# Nanobody swaps against a bacterial RidA family protein

The target was a bacterial RidA family protein: MKKVIAAPKAPAPKGAYSQGVVAAAPQLYVSAQGPIDPETGAVVGETFAGQLERALLNVQAVVEAAGATLADVVKVTVFLADWSYFPEMDEIYGRFFPQPYPARTPVKMDIPMGLVMVDAVVALP

The starting nanobody, numbered sequentially along its chain: QVQLQESGGGLVQPGGSLRLSCAASGTILSRHSNGWYRQAPGKERELVASILRQGGLYYAESVEGRFTISRDNVKNTLYLQMNSLKPEDTAMYYCRDYGTESWGQGTQVTVSS

The two are predicted to dock like this:
Amino acid sequence: MKKVIAAPKAPAPKGAYSQGVVAAAPQLYVSAQGPIDPETGAVVGETFAGQLERALLNVQAVVEAAGATLADVVKVTVFLADWSYFPEMDEIYGRFFPQPYPARTPVKMDIPMGLVMVDAVVALP
Amino acid sequence: QVQLQESGGGLVQPGGSLRLSCAASGTILSRHSNGWYRQAPGKERELVASILRQGGLYYAESVEGRFTISRDNVKNTLYLQMNSLKPEDTAMYYCRDYGTESWGQGTQVTVSS
């Protein structure tokens, strides 16, 4: 059970995220998923978009293996190799997660394989 | 069919200003995130500025404080106001609509003394 918080005294969201999410349920913690093809073990493609889609599909697979859906995700951390990927990330991310959106933290860091990683916290149904 | 048409480029002296426009048809820019990219000769195309669907703004470090991105939703047009232009800003500038993965054909900006 997921409740979105919209605080008028904090900045309104300027992208595909909620200011906060309250949940009271057992939690699944999804390890950061990179853009790794689960069958070959290789990084998928060269484009940021293709890599992000693969990483998100890997998160989705873990969420579904736990009997949940992307609607049950309450927090996401997105790791980016460079801030210039943020607008493309926000567009693809916003089509991938249903509204209401999870809370989200973007982070820039050196990524050992690929351009992006994604982790998640899920409130199990 | 999506069409993005840039205009407003030209030759300008260092310190000068230009305003680029990107008129869109076949898509509604405000339903997606949009951005300006540039490509100098021999270099890869790089993101300059973007406006997210929900209004968030991003600027490359090299242009922050000098360039301003904006969107007129009535005219379905994306703008880039470029102030305090430097020779390093010389490039072909392209408009992009992320939702349709569409690019314009570009407009040349040349900054030289």

All structures and binding outcomes described here are computational predictions, and none was measured.

## CDR1 and CDR3 at the target helix

The first trial made S33N/G99Y, in the binder's CDR1 and CDR3. The starting design had no reliable pose, so no contacts could be assigned to Ser33 or Gly99. The pair was predicted to strengthen binding greatly, and the variant became the parent, the design on which further swaps were made. Asn33 hydrogen-bonded to target Asp90 and the backbone of Pro87, and met Glu91 through both packing and a backbone hydrogen bond. Tyr99 lay against target Glu91 and Arg95. An amide can both donate and accept hydrogen bonds, which plausibly suited this polar helix, though the trial did not separate the two swaps.

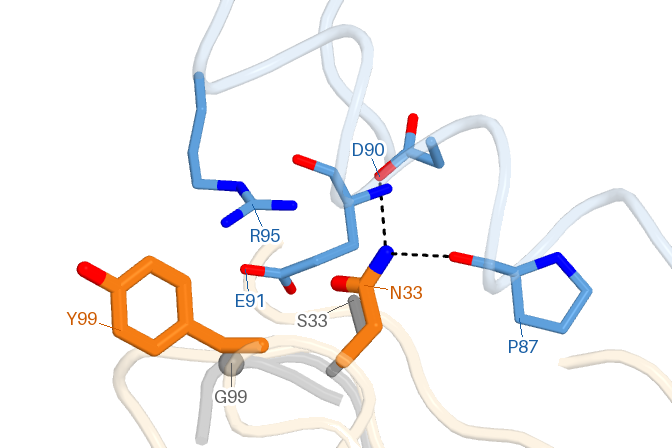
S33N/G99Y beside target Pro87, Asp90, Glu91 and Arg95, with old side chains gray, new ones orange and target residues blue. Here and below, any dashes link polar atoms that lie close in one sampled model; the description keeps to bonds found in a majority of the models.

Trial 2 tried S50K/Y98D. In the parent, Ser50 of CDR2 rested on target Pro87, while Tyr98 of CDR3 covered target Pro87, Glu88 and Glu91. The calculation strongly disfavored the variant and found no dependable pose for it. Aspartate would bring a negative charge toward two glutamates, and lysine might not fit where serine had, so either could have been responsible.

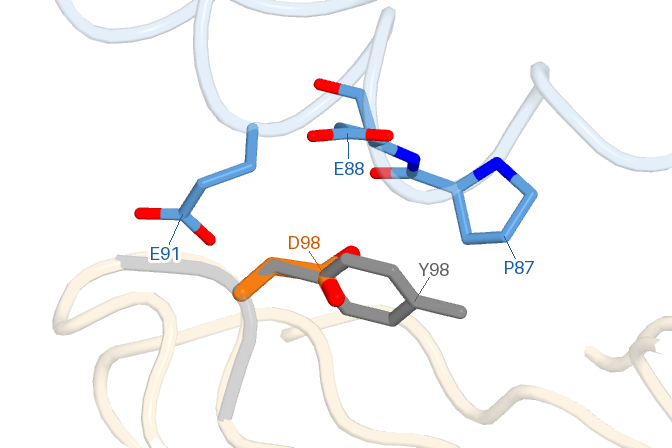
Y98D overlaid on the parent's pose, near target Pro87, Glu88 and Glu91.

## CDR2 and CDR3 across the loop and helix

Trial 3 combined Q54E/Y99G. The binder's Gln54 had packed against Lys14 and Gly15 in a target loop and hydrogen-bonded to the Gly15 backbone, while Tyr99 had leaned on target Glu91 and Arg95. Predicted binding was essentially unchanged, and the parent was kept. Glu54 retained the packing without the hydrogen bond, and Gly99 only grazed the helix. The tyrosine ring thus seemed dispensable, pointing to Asn33 as the likelier source of the first gain.

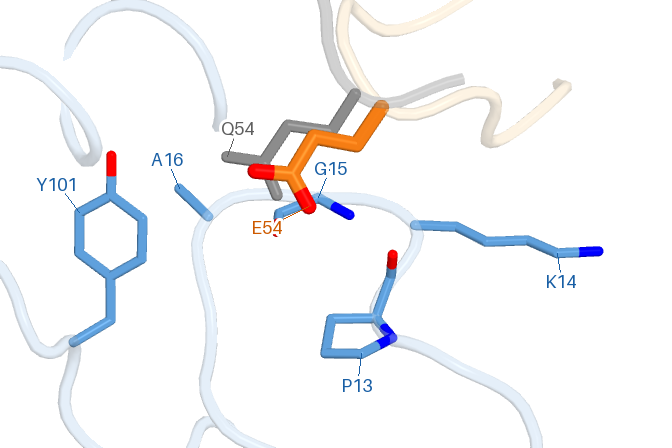
Q54E with target Pro13, Lys14, Gly15, Ala16 and Tyr101.

In trial 4, S50K/Y58A changed two CDR2 residues, the serine against target Pro87 and the tyrosine against target Trp83. This variant came out far behind in the prediction and could not be placed with confidence. Lys50 had now appeared in two large losses, suggesting too little room beside the proline, although removal of the ring had not been tested separately.

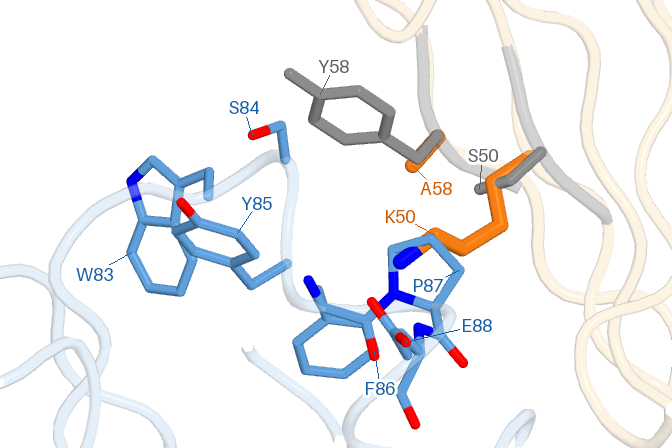
S50K/Y58A overlaid on the parent's pose, along target Trp83 through Glu88.

Trial 5 introduced two positive charges with N33R/Y99K. Asn33 had been bonded to target Pro87, Asp90 and Glu91, and Tyr99 had touched target Glu91 and Arg95. The swaps were predicted to weaken binding sharply. No trustworthy complex emerged, despite the acidic residues on the helix. Arginine was probably too long to reproduce the close hydrogen bonds of asparagine, and Lys99 may have been repelled by target Arg95.

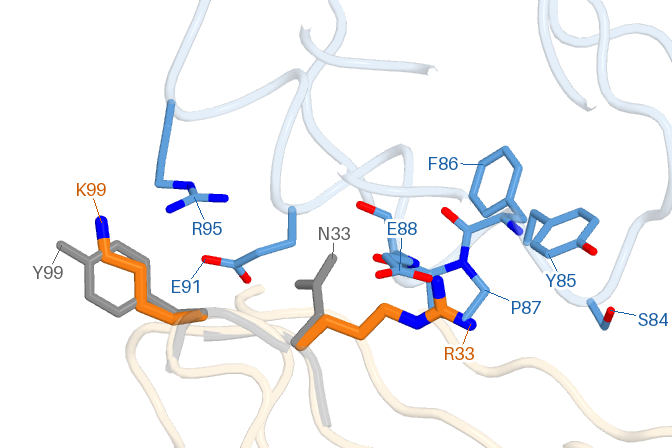
N33R/Y99K overlaid on the parent's pose, near target Pro87, Glu88, Glu91 and Arg95.

G56R/Y99E followed in trial 6. Gly56 of CDR2 had shared a backbone-to-backbone hydrogen bond with target Lys14, while Tyr99 sat on target Glu91 and Arg95. The pair was predicted to be very harmful, leaving the binding geometry uncertain. Each new side chain would approach a like charge on the target, arginine at Lys14 and glutamate at Glu91. Replacing glycine might also have strained the backbone at the loop contact.

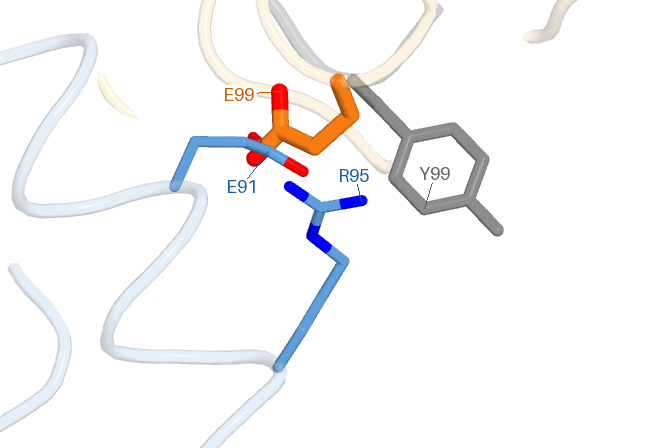
Y99E overlaid on the parent's pose, beside target Glu91 and Arg95.

Trial 7, N33Y/Y98N, exchanged the residue types at two helix-facing positions. Asn33 had supplied hydrogen bonds to target Pro87, Asp90 and Glu91, and Tyr98 had spanned target Pro87, Glu88 and Glu91. Computed binding fell far below the parent's, with no credible pose. The two roles were apparently not interchangeable: a ring could crowd position 33, while an amide would cover less surface at position 98.

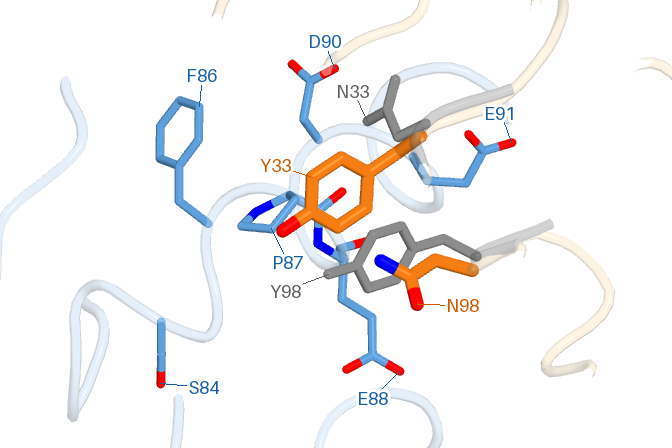
N33Y/Y98N overlaid on the parent's pose, near target Pro87, Glu88, Asp90 and Glu91.

## Arginines around the helix and target Tyr101

Trial 8 replaced two binder arginines through R53W/R96D. Arg53 had hydrogen-bonded to target Tyr101, and Arg96 had formed a salt bridge with target Glu88. The variant was heavily disfavored by the calculation, and its contacts could not be resolved. Tryptophan may have lacked the flexible reach needed for the first contact, while aspartate could have turned the second from attraction into repulsion.

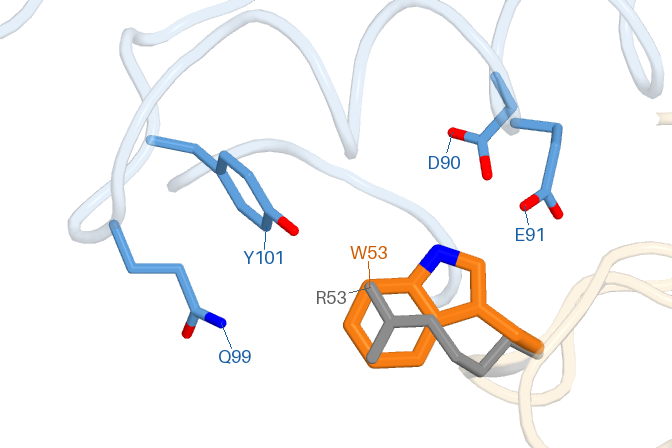
R53W overlaid on the parent's pose, with target Asp90, Glu91, Gln99 and Tyr101.

Trial 9 also replaced two arginines, through R31S/R96Y. Arg31 in CDR1 had no lasting contact with the target, whereas Arg96 held the salt bridge to target Glu88. Together the swaps were predicted to be helpful, and both passed into the parent. Neither Ser31 nor Tyr96 touched the target consistently, so the contacts did not explain the gain. The salt bridge was evidently not required in the model.

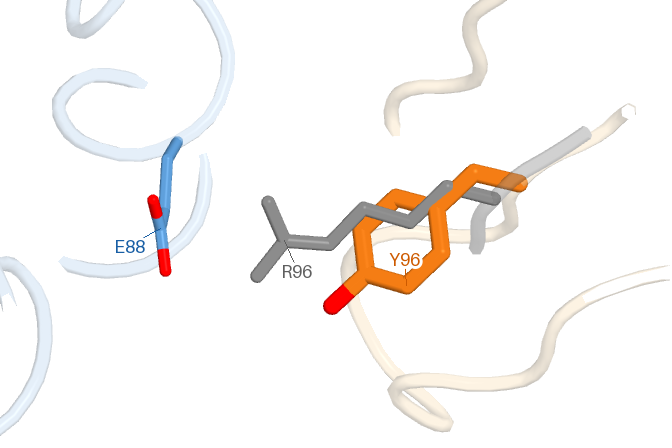
R96Y shown with target Glu88.

## Packing from target Trp83 to Arg95

In trial 10 the swaps were L52Y/Y99D. Leu52 of CDR2 had nestled against target Phe86, Pro87 and Asp90, and Tyr99 against target Glu91 and Arg95. The prediction put this variant far behind, without a settled pose. Tyrosine may have been too large for the partly nonpolar site that held leucine, and Asp99 would have faced the like charge of target Glu91.

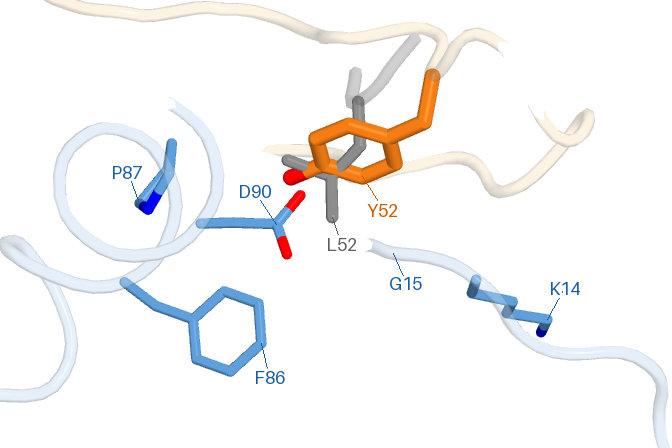
L52Y among target Lys14, Gly15, Phe86, Pro87 and Asp90.

Trial 11 removed two rings with Y58G/Y99A. Tyr58 had contacted target Trp83, and Tyr99 had contacted target Glu91 and Arg95. The variant came out ahead in the prediction and became the parent. Gly58 made no persistent contact, while Ala99 still packed against target Glu91. A methyl group seemed sufficient there, but the contacts gave no clear reason for the improvement, and neither swap could be credited alone. Because Tyr58 could be spared, Lys50 became the likelier cause of the loss in trial 4.

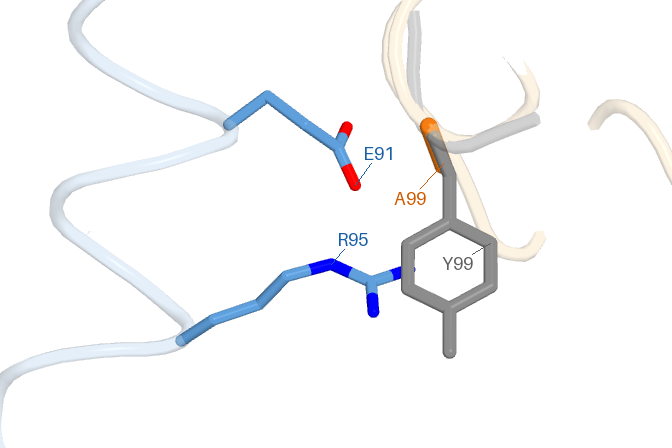
Y99A beside target Glu91 and Arg95.

## CDR1 and CDR2 between the helix and loops

Trial 12 enlarged two small residues with S50E/G56F. Ser50 had adjoined target Pro87, and Gly56 had bonded to the backbone of target Lys14. Binding was predicted to be much weaker, and no reliable arrangement was found. Position 50 had now fared poorly with long side chains of either charge, and position 56 with both arginine and phenylalanine. Limited space was a reasonable explanation at each, although all these swaps came in pairs.

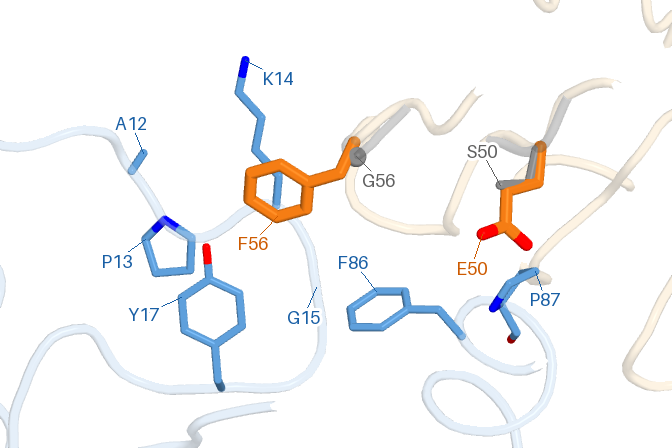
S50E/G56F overlaid on the parent's pose, near target Lys14, Gly15, Tyr17, Phe86 and Pro87.

Trial 13, N33S/Q54D, restored the original serine in CDR1 and shortened a CDR2 side chain. Asn33 had bonded to target Pro87, Asp90 and Glu91, and Gln54 had rested on target Lys14 and Gly15. The calculation disfavored the pair by a wide margin. Like the starting design, this variant lacked a well-defined pose. Since an acidic residue at position 54 had been tolerated in trial 3, suspicion fell mainly on serine, which probably could not reach all of asparagine's partners.

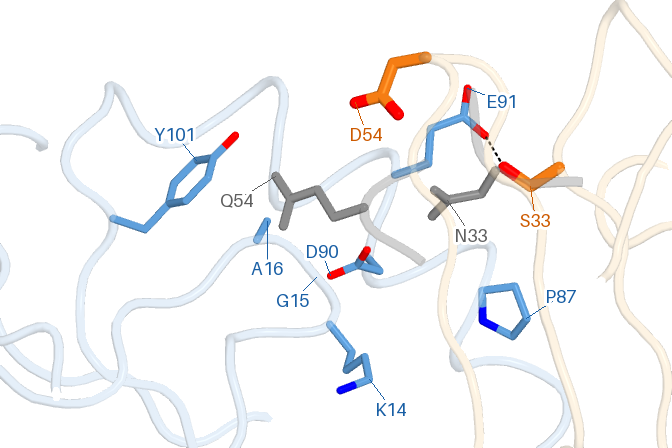
N33S/Q54D with target Lys14, Gly15, Pro87, Asp90 and Glu91.

L52S/Q54K made up trial 14. In this parent, Leu52 lay against target Pro87 and Asp90, and Gln54 against target Lys14 and Gly15. A large loss of binding was predicted, and the model could not position the nanobody reliably. Serine would give up most of leucine's nonpolar surface, and the new lysine would sit near the positive charge of target Lys14. Either effect might have loosened CDR2.

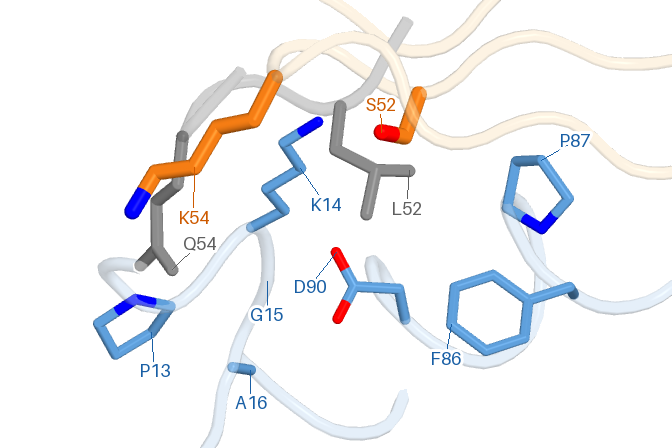
L52S/Q54K near target Lys14, Gly15, Phe86, Pro87 and Asp90.

Trial 15 tested H32D/R53G. His32 of CDR1 had only brushed target Glu91 and Arg95, while Arg53 reached target Tyr101 with a hydrogen bond. These swaps were predicted to be highly harmful, and no clear interface remained. Glycine could not supply a side-chain hydrogen bond and may have made CDR2 too flexible. Asp32 would also have added negative charge near target Glu91, so the loss could not be pinned on position 53.

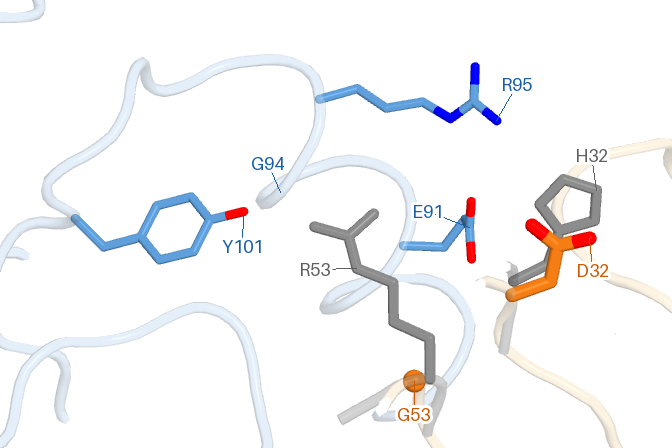
H32D/R53G overlaid on the parent's pose, with target Glu91, Gly94, Arg95 and Tyr101.

Trial 16 placed two hydrophobic residues in CDR2 with L52F/Q54I. Leu52 had touched target Pro87 and Asp90, and Gln54 had touched target Lys14 and Gly15. The variant trailed far behind in the prediction and yielded no convincing pose. Hydrophobicity alone was apparently not enough. A flat ring might not fit leucine's place, and isoleucine, branched close to the backbone, would offer no polar group to the target loop.

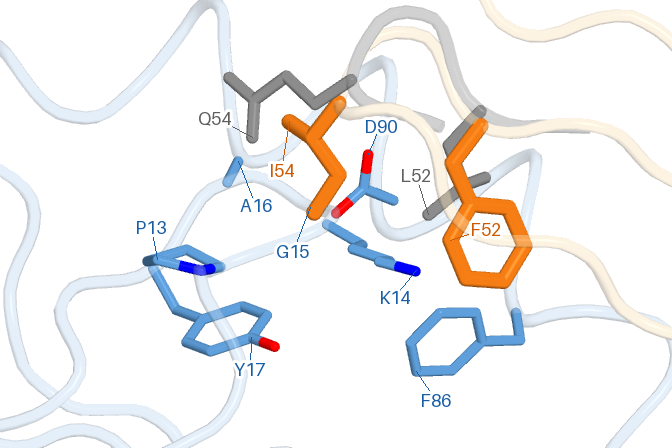
L52F/Q54I overlaid on the parent's pose, near target Lys14, Gly15, Phe86 and Asp90.

In trial 17, L52D/G55W altered the leucine on target Pro87 and Asp90, along with a glycine that made only glancing contact with target Lys14. The pair was predicted to weaken binding severely, and its placement was uncertain. Asp52 would have set a carboxylate beside target Asp90, while tryptophan could have distorted the glycine-rich stretch of CDR2. Aromatic, small polar and acidic replacements for Leu52 had all accompanied large losses, suggesting a preference for leucine's shape and nonpolar character.

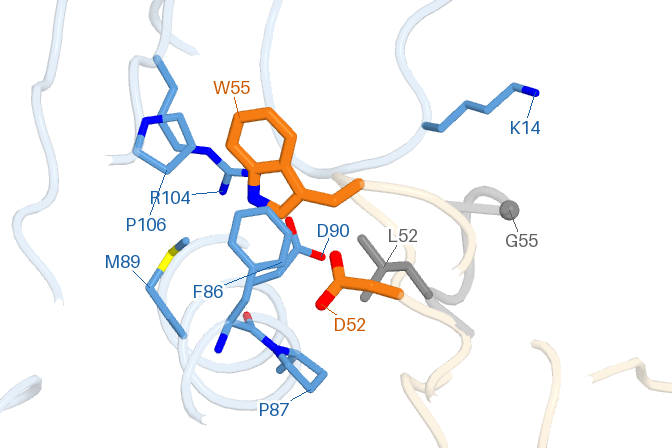
L52D/G55W overlaid on the parent's pose, with target Lys14, Phe86, Pro87 and Asp90.

Trial 18 changed the adjacent CDR2 glycines through G55E/G56A. Gly55 had skimmed target Lys14, and Gly56 had hydrogen-bonded to its backbone. The calculation strongly disfavored the result, although it still gave a pose. Glu55 had no stable contact, and Ala56 packed against target Lys14 without the backbone hydrogen bond. Glycine permits backbone angles that other residues resist, so a side chain at either position may have shifted the loop out of bonding alignment.

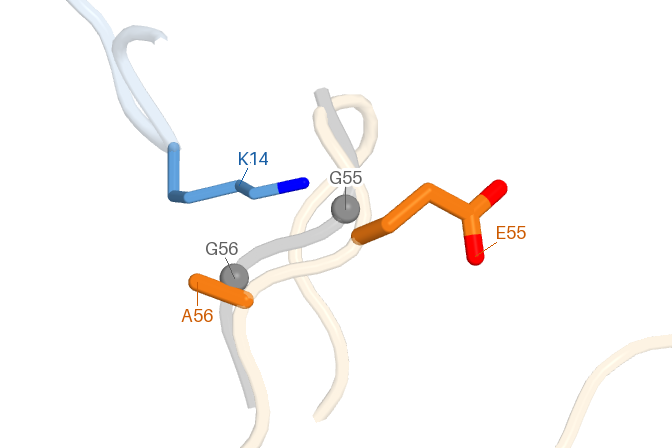
G55E/G56A beside target Lys14.

## The helix face at target Pro87 and Glu91

Trial 19 made N33Y/Y98L. Asn33 had hydrogen-bonded to target Pro87, Asp90 and Glu91, and Tyr98 had lain across target Pro87, Glu88 and Glu91. Predicted binding dropped steeply, with no dependable pose to inspect. As in trial 7, tyrosine probably could not reproduce the amide's bonds at position 33. That shared swap left it unclear whether leucine alone could have served at position 98.

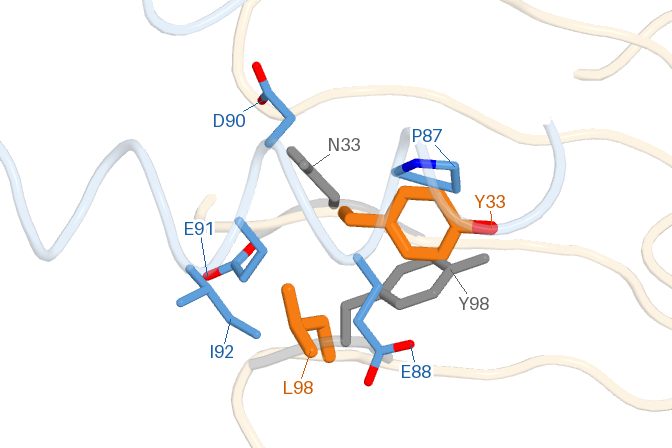
N33Y/Y98L overlaid on the parent's pose, near target Pro87, Glu88, Asp90, Glu91 and Ile92.

## The whole interface

The best design was the parent from trial 11, carrying R31S/S33N/Y58G/R96Y/G99A relative to the start. It was predicted to bind far better than the starting nanobody, and its interface was modelled with confidence.

Its sequence was: QVQLQESGGGLVQPGGSLRLSCAASGTILSSHNNGWYRQAPGKERELVASILRQGGLGYAESVEGRFTISRDNVKNTLYLQMNSLKPEDTAMYYCYDYATESWGQGTQVTVSS

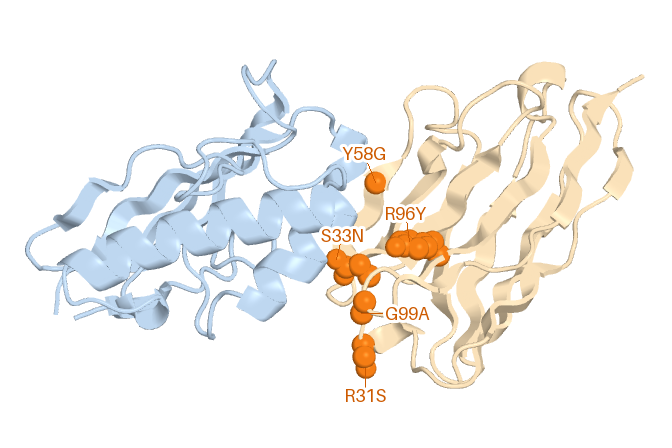
The final complex, with the target pale blue, the binder pale orange and side chains that differ from the start as orange spheres.

On the target helix, the predictions favored a compact hydrogen-bonding amide at binder position 33, where asparagine engaged target Pro87, Asp90 and Glu91. Target Pro87 was also surrounded by the binder's small Ser50, aliphatic Leu52, aromatic Tyr98 and framework Leu47, which additionally touched target Ser84 and was never varied. At binder position 99, alanine was enough to meet target Glu91.

At the target loops, the favored design kept a long hydrogen-bonding side chain, Arg53, for target Tyr101, and Gly56 for the backbone of target Lys14. Binder position 54 covered target Lys14 and Gly15 with glutamine, and glutamate appeared tolerable. The binder's rings at 58 and 99 and its salt bridge from 96 were dispensable.

The predictions argued against replacing the binder's Asn33, Leu52, Arg53 or Tyr98, lengthening Ser50, adding side chains to Gly55 and Gly56, or placing a charge at 99. Because every trial paired two swaps, these cautions were inferences, firmest where several different replacements agreed. Overall, close fit and hydrogen bonds to the target backbone seemed to count for more than added bulk or complementary charge.